The target is a glutaredoxin domain-containing protein from a Dehalococcoidia bacterium: MPESVILYTVPHCGTCDRARAGLTDEGIDFEERNIMTRRDWFNEAAGYSISVPVILRGQKVQIGWGRSMGCLFQ

The starting binder is a nanobody: EVQLVESGGGQVETGGSLRLSCQASGSISSFNAIAWFRQRPGKEREFVATITKNYGRITYGSSVKGRFTISRDNAKSTVYLQMNSLKPEDTAVYYCYAITPTSQSWGQGTQVTVSS

In silico complex, binder last:
């Protein structure tokens, strides 16, 4: 079954770049949400973590990528 | 606008313990995240610990993990930072930070001084 995938990011975050590349390499369609551009996306991501990337895969939540939590909000 | 008031700072010897409190002006059950940051002398403000709305997810900075514990009491609208095994490098102004659905707020800070 296809799942909706949402990737929350900030600019200039290496871990976010790796997450984007990883999802793309696996052929996963995803919606990227830059949390610095919309307050509602900021609030969504902040409910799960104070860092990005945050990846939602249906009901599953992934914080970070690989061994890294990623980049803190500010 | 949410107001945050830190308390519990002071002077303590190396190896000692302190508990910081952050009291919010409104219900914290609706906040997206509440965190502690600190600013050591001559350094930028750095992350210490956070607790988020979903799962009550808790994360610590690497320099404090295992020594500090964040917790919250929704009935008292208060978030705590229990600091054990304190070191001189923990000397800093500690700030409470909250993200609500409509705003972000910082407290004014509380000084912690750890003497050798």
């Amino acid at each position: 079954m296809p799942e909706s995938v949402i990737l929350y990011t900030v600019p200039h975050c290496g871990t976010c770049d790796r997450a984007r590349a990883g999802l793309t390499d696996e052929g996963i369609d995803f919606e990227e949400r830059n949390i610095m551009t919309r307050r509602d996306w900021f609030n969504e991501a902040a409910g799960y973590s104070i860092s990005v990337p945050v990846i939602l895969r249906g009901q599953k939540v992934q914080i970070g990528w690989g061994r890294s939590m990623g980049c803190l909000f500010q | 606008e949410v107001q945050l008031v830190e308390s519990g700072g002071g002077q303590v010897e190396t190896g000692g313990s302190l508990r910081l409190s952050c009291q919010a002006s409104g219900s914290i059950s609706s906040f997206n995240a509440i965190a502690w940051f600190r600013q050591r002398p001559g350094k930028e403000r750095e992350f210490v610990a956070t607790i988020t709305k979903n799962y009550g997810r808790i994360t610590y900075g690497s320099s404090v993990k295992g020594r500090f514990t964040i917790s919250r009491d929704n009935a008292k609208s208060t978030v705590y930072l229990q600091m054990n095994s304190l070191k001189p490098e923990d000397t800093a102004v500690y700030y409470c930070y909250a993200i609500t659905p409509t705003s972000q707020s910082w407290g004014q800070g509380t000084q912690v001084t750890v003497s050798s």

The site on the target combines helical residues (Arg39, Phe42, Asn43, Ala46, Gly47, Tyr48), loop residues (Ser49, Ile50, Met69, Leu72, Phe73, Gln74) and Ile63 on a strand. Numbering runs sequentially along each chain, with no antibody scheme, and every swap is in the binder. All structures and binding effects here are computed, not measured.

Each candidate is built on the working design, the best one so far. We begin with the starting nanobody, which the modelling cannot place on the target with confidence.

Here's the takeaway for Tyr97 to Phe in CDR3: predicted binding holds about steady. The swap removes a hydroxyl and keeps the ring. Neither version docks convincingly, so we learn little about that hydroxyl.

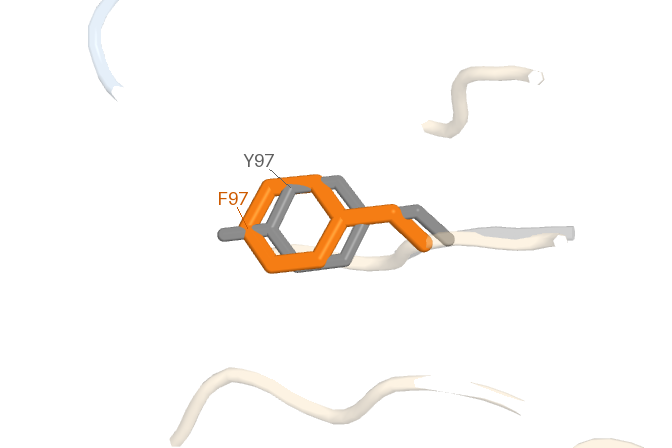
Tyr97 to Phe, with no target residue near enough to draw; in the close-ups, old side chains are gray, new ones orange and target residues blue. In every panel, a dashed line is a polar contact in that particular model; the text counts only contacts that most of the models share.

Binding after Asn32 to Arg in CDR1, with Ile99 to Tyr and Pro101 to Asp in CDR3, is predicted to be weaker. Two charges and a large ring arrive together, and without a reliable pose we cannot say which matters.

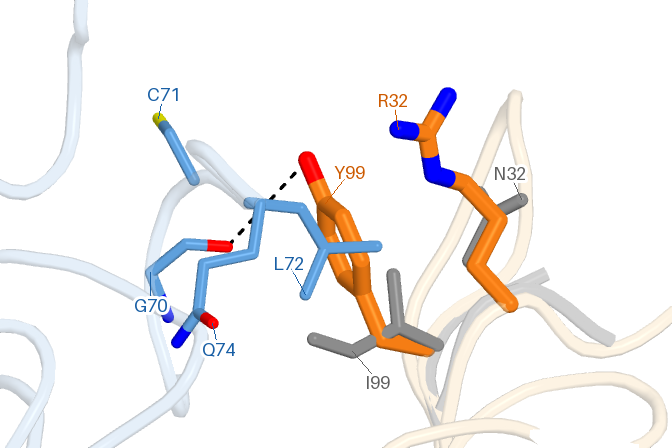
Ile99 to Tyr and Asn32 to Arg, with the binders superimposed, beside target Gly70, Cys71, Leu72 and Gln74.

Under Thr52 to Val and Thr59 to Phe in CDR2, plus Ser103 to Trp in CDR3, modelled binding is worse. All three trade a hydroxyl for a more hydrophobic group, yet no dependable interface appears.

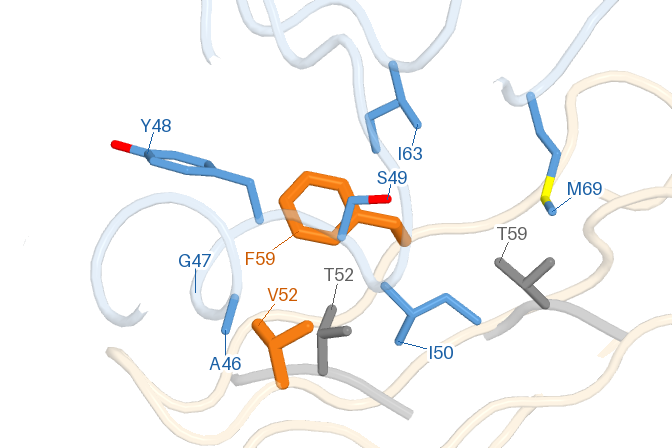
Thr52 to Val and Thr59 to Phe, with target Ala46 through Ile50, Ile63 and Met69.

With Ala33 to Leu in CDR1 and Pro101 to Ile in CDR3, predicted engagement of the target wanes. Both add branched hydrocarbon, and losing proline frees the backbone. The pose remains uncertain, so contacts offer no explanation.

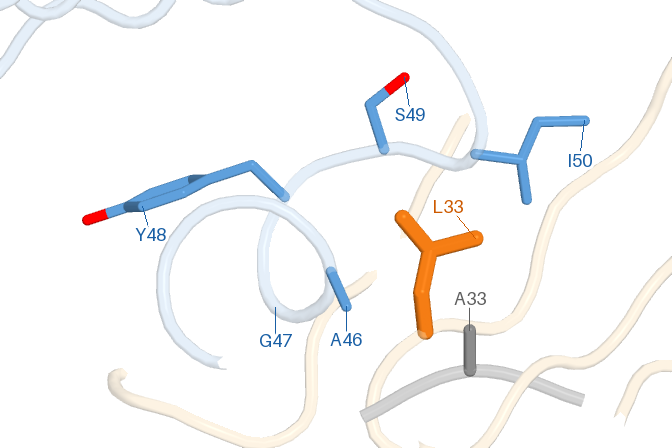
Ala33 to Leu, with target Ala46 through Ile50.

Carrying Ile99 to Val, the binder is expected to bind much like the working design. This CDR3 side chain shrinks by one carbon, and the docking stays unresolved.

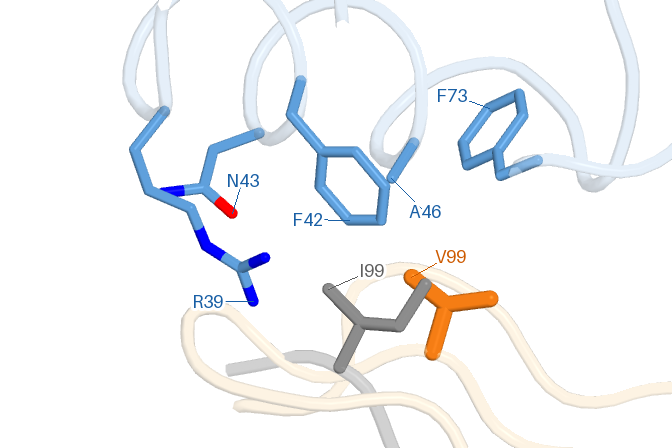
Ile99 to Val, with target Arg39, Phe42, Asn43, Ala46 and Phe73.

Here's the takeaway for Asn32 to Arg and Ala33 to Ile in CDR1, with Lys53 to Tyr in CDR2: predicted binding deteriorates. Both candidates containing Arg32 have now lost ground, but neither isolates it or gives trustworthy contacts.

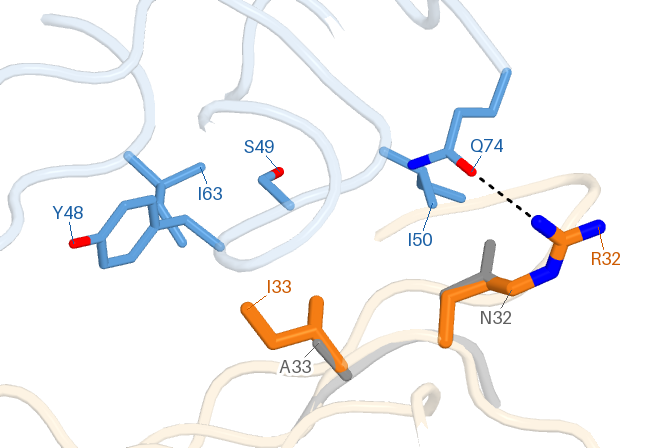
Asn32 to Arg and Ala33 to Ile, with the binders superimposed, beside target Tyr48, Ser49, Ile50, Ile63 and Gln74.

Binding after Tyr55 to Pro in CDR2 and Ser103 to Lys in CDR3 is computed to be about the same. One constrains a loop and the other adds a positive charge, but the binder still finds no clear seat.

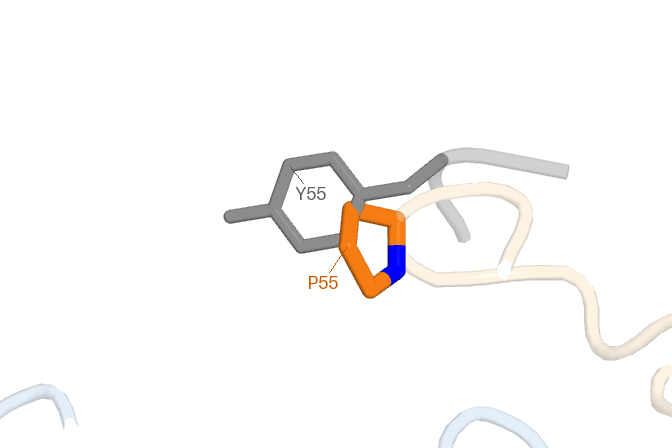
Tyr55 to Pro, with the binders superimposed and no target residue near enough to draw.

Under Arg57 to Phe in CDR2, predicted binding is essentially unaffected. Replacing this charge with an aromatic ring is not enough to settle the pose.

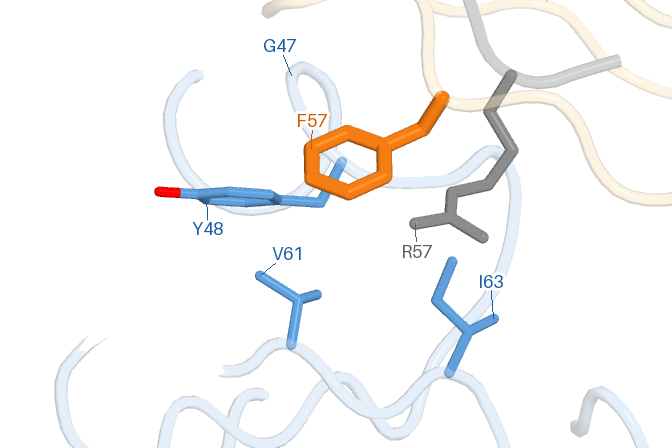
Arg57 to Phe, with target Gly47, Tyr48, Val61 and Ile63.

With Asn32 to Leu and Ile34 to Val in CDR1, and Lys53 to Asn in CDR2, modelled engagement declines. CDR1 exchanges an amide for hydrocarbon and CDR2 loses a charge, but no credible contacts show why this costs anything. The starting sequence remains the working design.

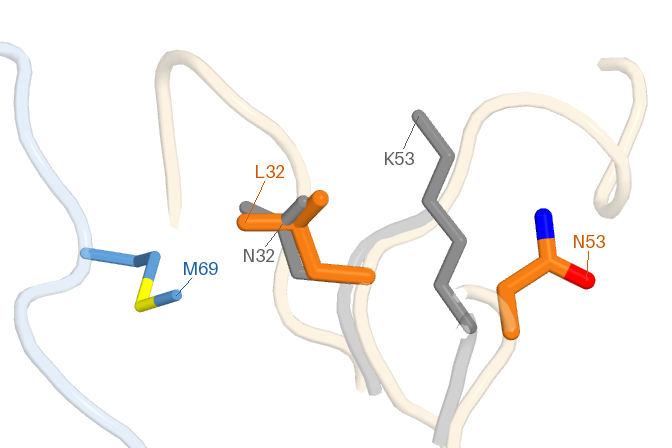
Asn32 to Leu and Lys53 to Asn, with the binders superimposed, beside target Met69.

Carrying Asn32 to Leu, Arg57 to Ile and Pro101 to Ile, one swap in each CDR, the binder is predicted to bind far better than the working design. A confident pose emerges. Leu32 rests against the target's Phe42 and Ala46, Ile57 against its Tyr48, and Ile101 against its Arg39.

Aliphatic side chains plausibly suit these surfaces, which offer rings, a methyl group and the hydrocarbon stem of an arginine. Notice, though, that Leu32 and Ile101 have each appeared in a losing candidate, so the credit belongs to the combination. All three swaps enter the working design.

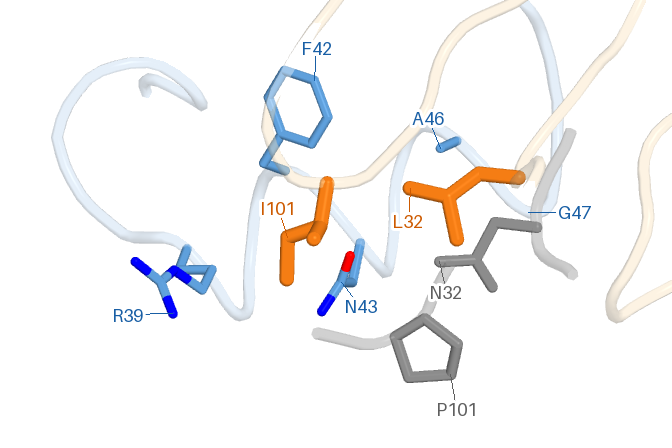
Asn32 to Leu and Pro101 to Ile, with target Arg39, Phe42, Asn43, Ala46 and Gly47.

Here's the takeaway for Thr59 to Ala in CDR2, with Tyr97 to Trp and Ile101 to Glu in CDR3: predicted binding deteriorates sharply. The pose becomes unreliable again. Previously, Thr59 lay against the target's Met69, Tyr97 against its Ile50 and Leu72, and Ile101 against its Arg39. Alanine may be too short and tryptophan too bulky. Glutamate might look like a natural partner for Arg39, but any such attraction fails to rescue this set.

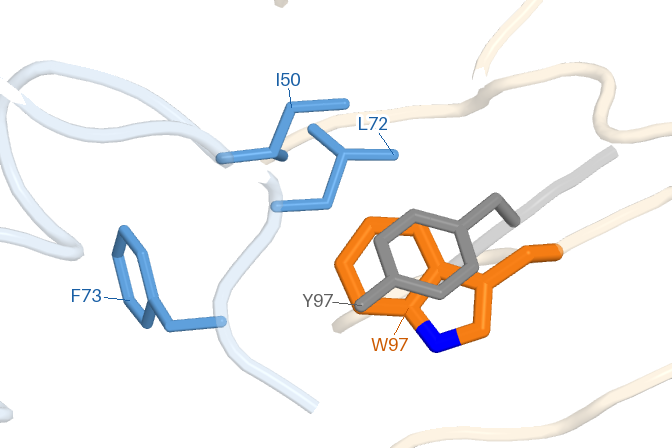
Tyr97 to Trp, with target Ile50, Leu72 and Phe73.

Binding after Tyr55 to Phe and Ile57 to Arg in CDR2, with Gln104 to Glu in CDR3, is predicted to be much weaker. Again the pose dissolves. In the working design, Tyr55 covers the target's Gly47 and Tyr48, Ile57 also meets Tyr48, and Gln104 only grazes target Phe42, Phe73 and Gln74. Putting two charges beside largely nonpolar surfaces may be costly, though the lost hydroxyl at 55 could also contribute.

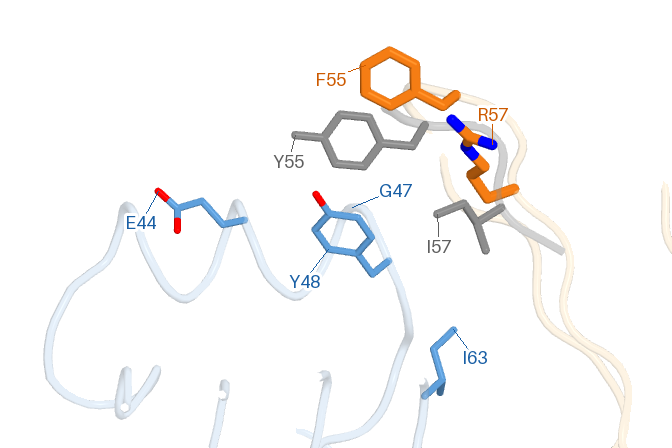
Ile57 to Arg and Tyr55 to Phe, with the binders superimposed, beside target Glu44, Gly47, Tyr48 and Ile63.

Under Asn54 to Arg and Tyr55 to Leu, both in CDR2, modelled binding is better. Asn54 had no consistent partner, whereas the longer Arg54 lies against the target's Gly47 and hydrogen-bonds to the backbone of its Glu44. Leu55 keeps the tyrosine's contacts with target Gly47 and Tyr48, so that packing needs no ring. The added reach at 54 may explain the gain, but the swaps are not tested separately. Both are carried forward.

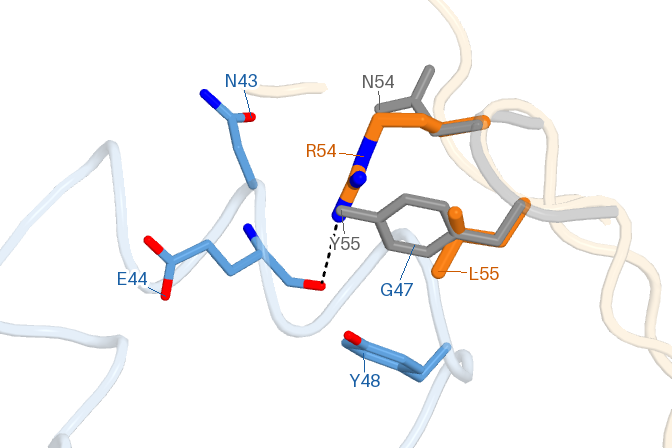
Tyr55 to Leu and Asn54 to Arg, with target Asn43, Glu44, Gly47 and Tyr48.

With Ala33 to Leu alone, predicted engagement intensifies. Alanine only brushed the target's Ala46 and Ile50, while leucine packs against both, probably filling spare nonpolar space beside CDR1.

The surrounding interface adjusts too. Binder Phe37 and Tyr97 gain contact with target Gln74, and binder Phe47 with target Leu72. Meanwhile, binder Leu32, Ala35 and Thr52 give up packing on target Phe42, Ile50 and Ser49, respectively. This same swap was part of a losing pair in the starting sequence, so its value may depend on an established pose. Leu33 joins the working design.

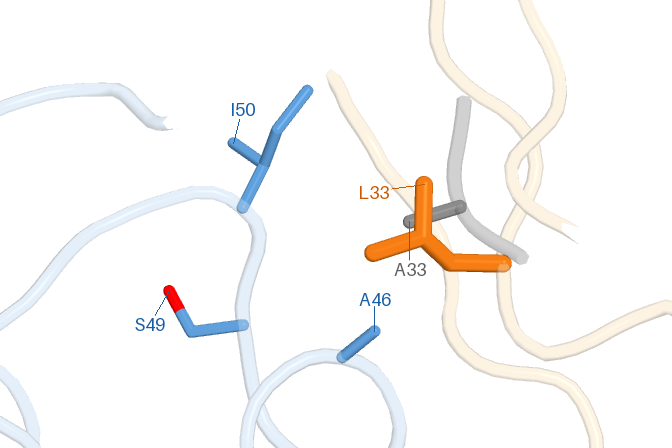
Ala33 to Leu, with target Ala46, Ser49 and Ile50.

Carrying Ile57 to Met in CDR2, with Ser103 to Asn and Gln104 to Phe in CDR3, the binder is expected to bind far worse than the working design. Met57 retains target Tyr48 and reaches further, to Val61 and Ile63. Asn103, however, loses serine's faint contact with target Arg39. Phe104 keeps the packing on target Phe42 and adds Gln74, but cannot make glutamine's hydrogen bond to Arg39. The backbone bond from binder Thr100 to Arg39 also disappears. A reasonable inference is that the extra packing cannot repay these lost polar contacts.

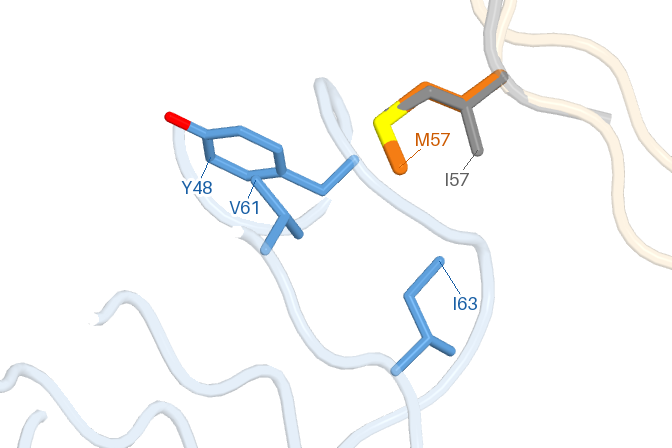
Ile57 to Met, with target Tyr48, Val61 and Ile63.

Here's the takeaway for Leu32 to His, Leu55 to Phe and Tyr97 to Trp, spread across the three CDRs: predicted binding deteriorates severely. Locally, little seems amiss. His32 keeps the target's Asn43 and Ala46 and adds a hydrogen bond to Asn43. Phe55 touches target Gly47 as well as Tyr48, and Trp97 retains target Ile50 and Gln74.

The losses lie elsewhere: binder Leu33 and Ile99 both leave target Ala46, and binder Phe47 leaves target Leu72. The new rings may be propping the surfaces apart.

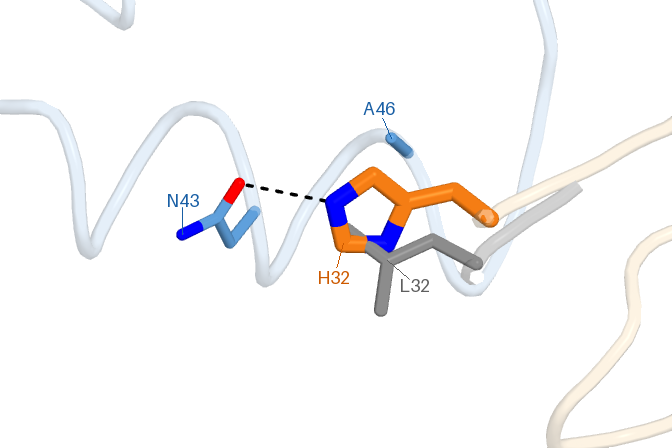
Leu32 to His, with target Asn43 and Ala46.

Binding after Leu32 to Phe and Ala35 to Arg in CDR1, with Ser103 to Tyr in CDR3, is predicted to be far weaker. No dependable pose survives. Leu32 had fitted against the target's Asn43 and Ala46, while Ala35 and Ser103 sat just within reach of its Ile50 and Arg39, respectively. All three replacements are larger, and one brings a charge toward Ile50, so crowding or charge burial is plausible.

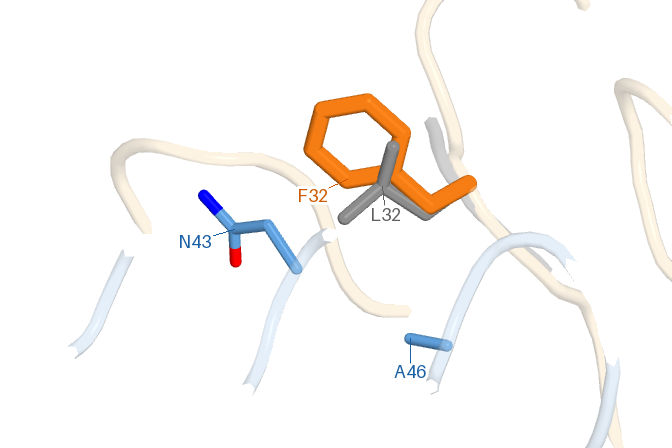
Leu32 to Phe, with the binders superimposed, beside target Asn43 and Ala46.

The best design overall carries Asn32 to Leu, Ala33 to Leu, Asn54 to Arg, Tyr55 to Leu, Arg57 to Ile and Pro101 to Ile. It has a confident modelled interface and is predicted to bind far better than the start.

Its sequence is: EVQLVESGGGQVETGGSLRLSCQASGSISSFLLIAWFRQRPGKEREFVATITKRLGIITYGSSVKGRFTISRDNAKSTVYLQMNSLKPEDTAVYYCYAITITSQSWGQGTQVTVSS

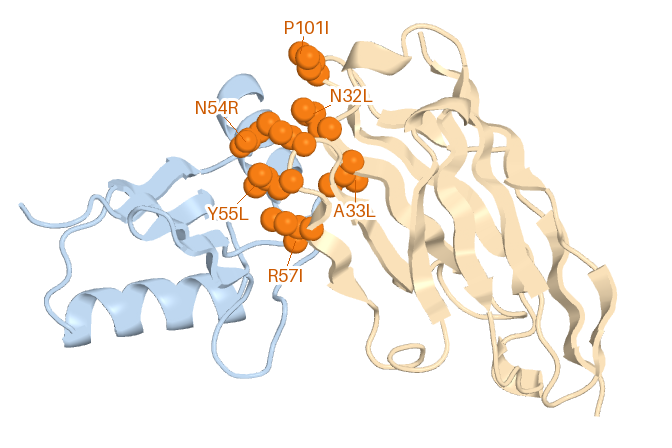
The final complex, with the target pale blue, the binder pale orange and side chains that differ from the start as orange spheres.

What does this target want from a binder? The predictions favor medium-sized aliphatic side chains along its helical surface: Leu32 against Asn43 and Ala46, Leu33 between Ala46 and Ile50, Ile99 against Phe42 and Ala46, and Leu55 and Ile57 on Tyr48. Of these, only Leu33 shows a gain in isolation. The binder's framework Phe37 and Phe47, together with Thr50, Thr59 and Tyr97, cover the target's loop patch of Ile50, Met69, Leu72 and Gln74.

The predictions also favor keeping the polar anchors. Target Arg39 hydrogen-bonds to binder Gln104 and to the backbone of Thr100 and Ile101. The Ile101 backbone also bonds to target Asn43, and binder Thr52 bonds to the backbone of target Gly47. Arg54 arrives with a gain, but is not among the final model's steady contacts.

The swaps to avoid, judging only from combinations, are rings or arginine at binder position 32, tryptophan at 97, new charges at 35, 57, 101 or 104, and any trade of the Arg39 hydrogen bonds for more hydrophobic contact.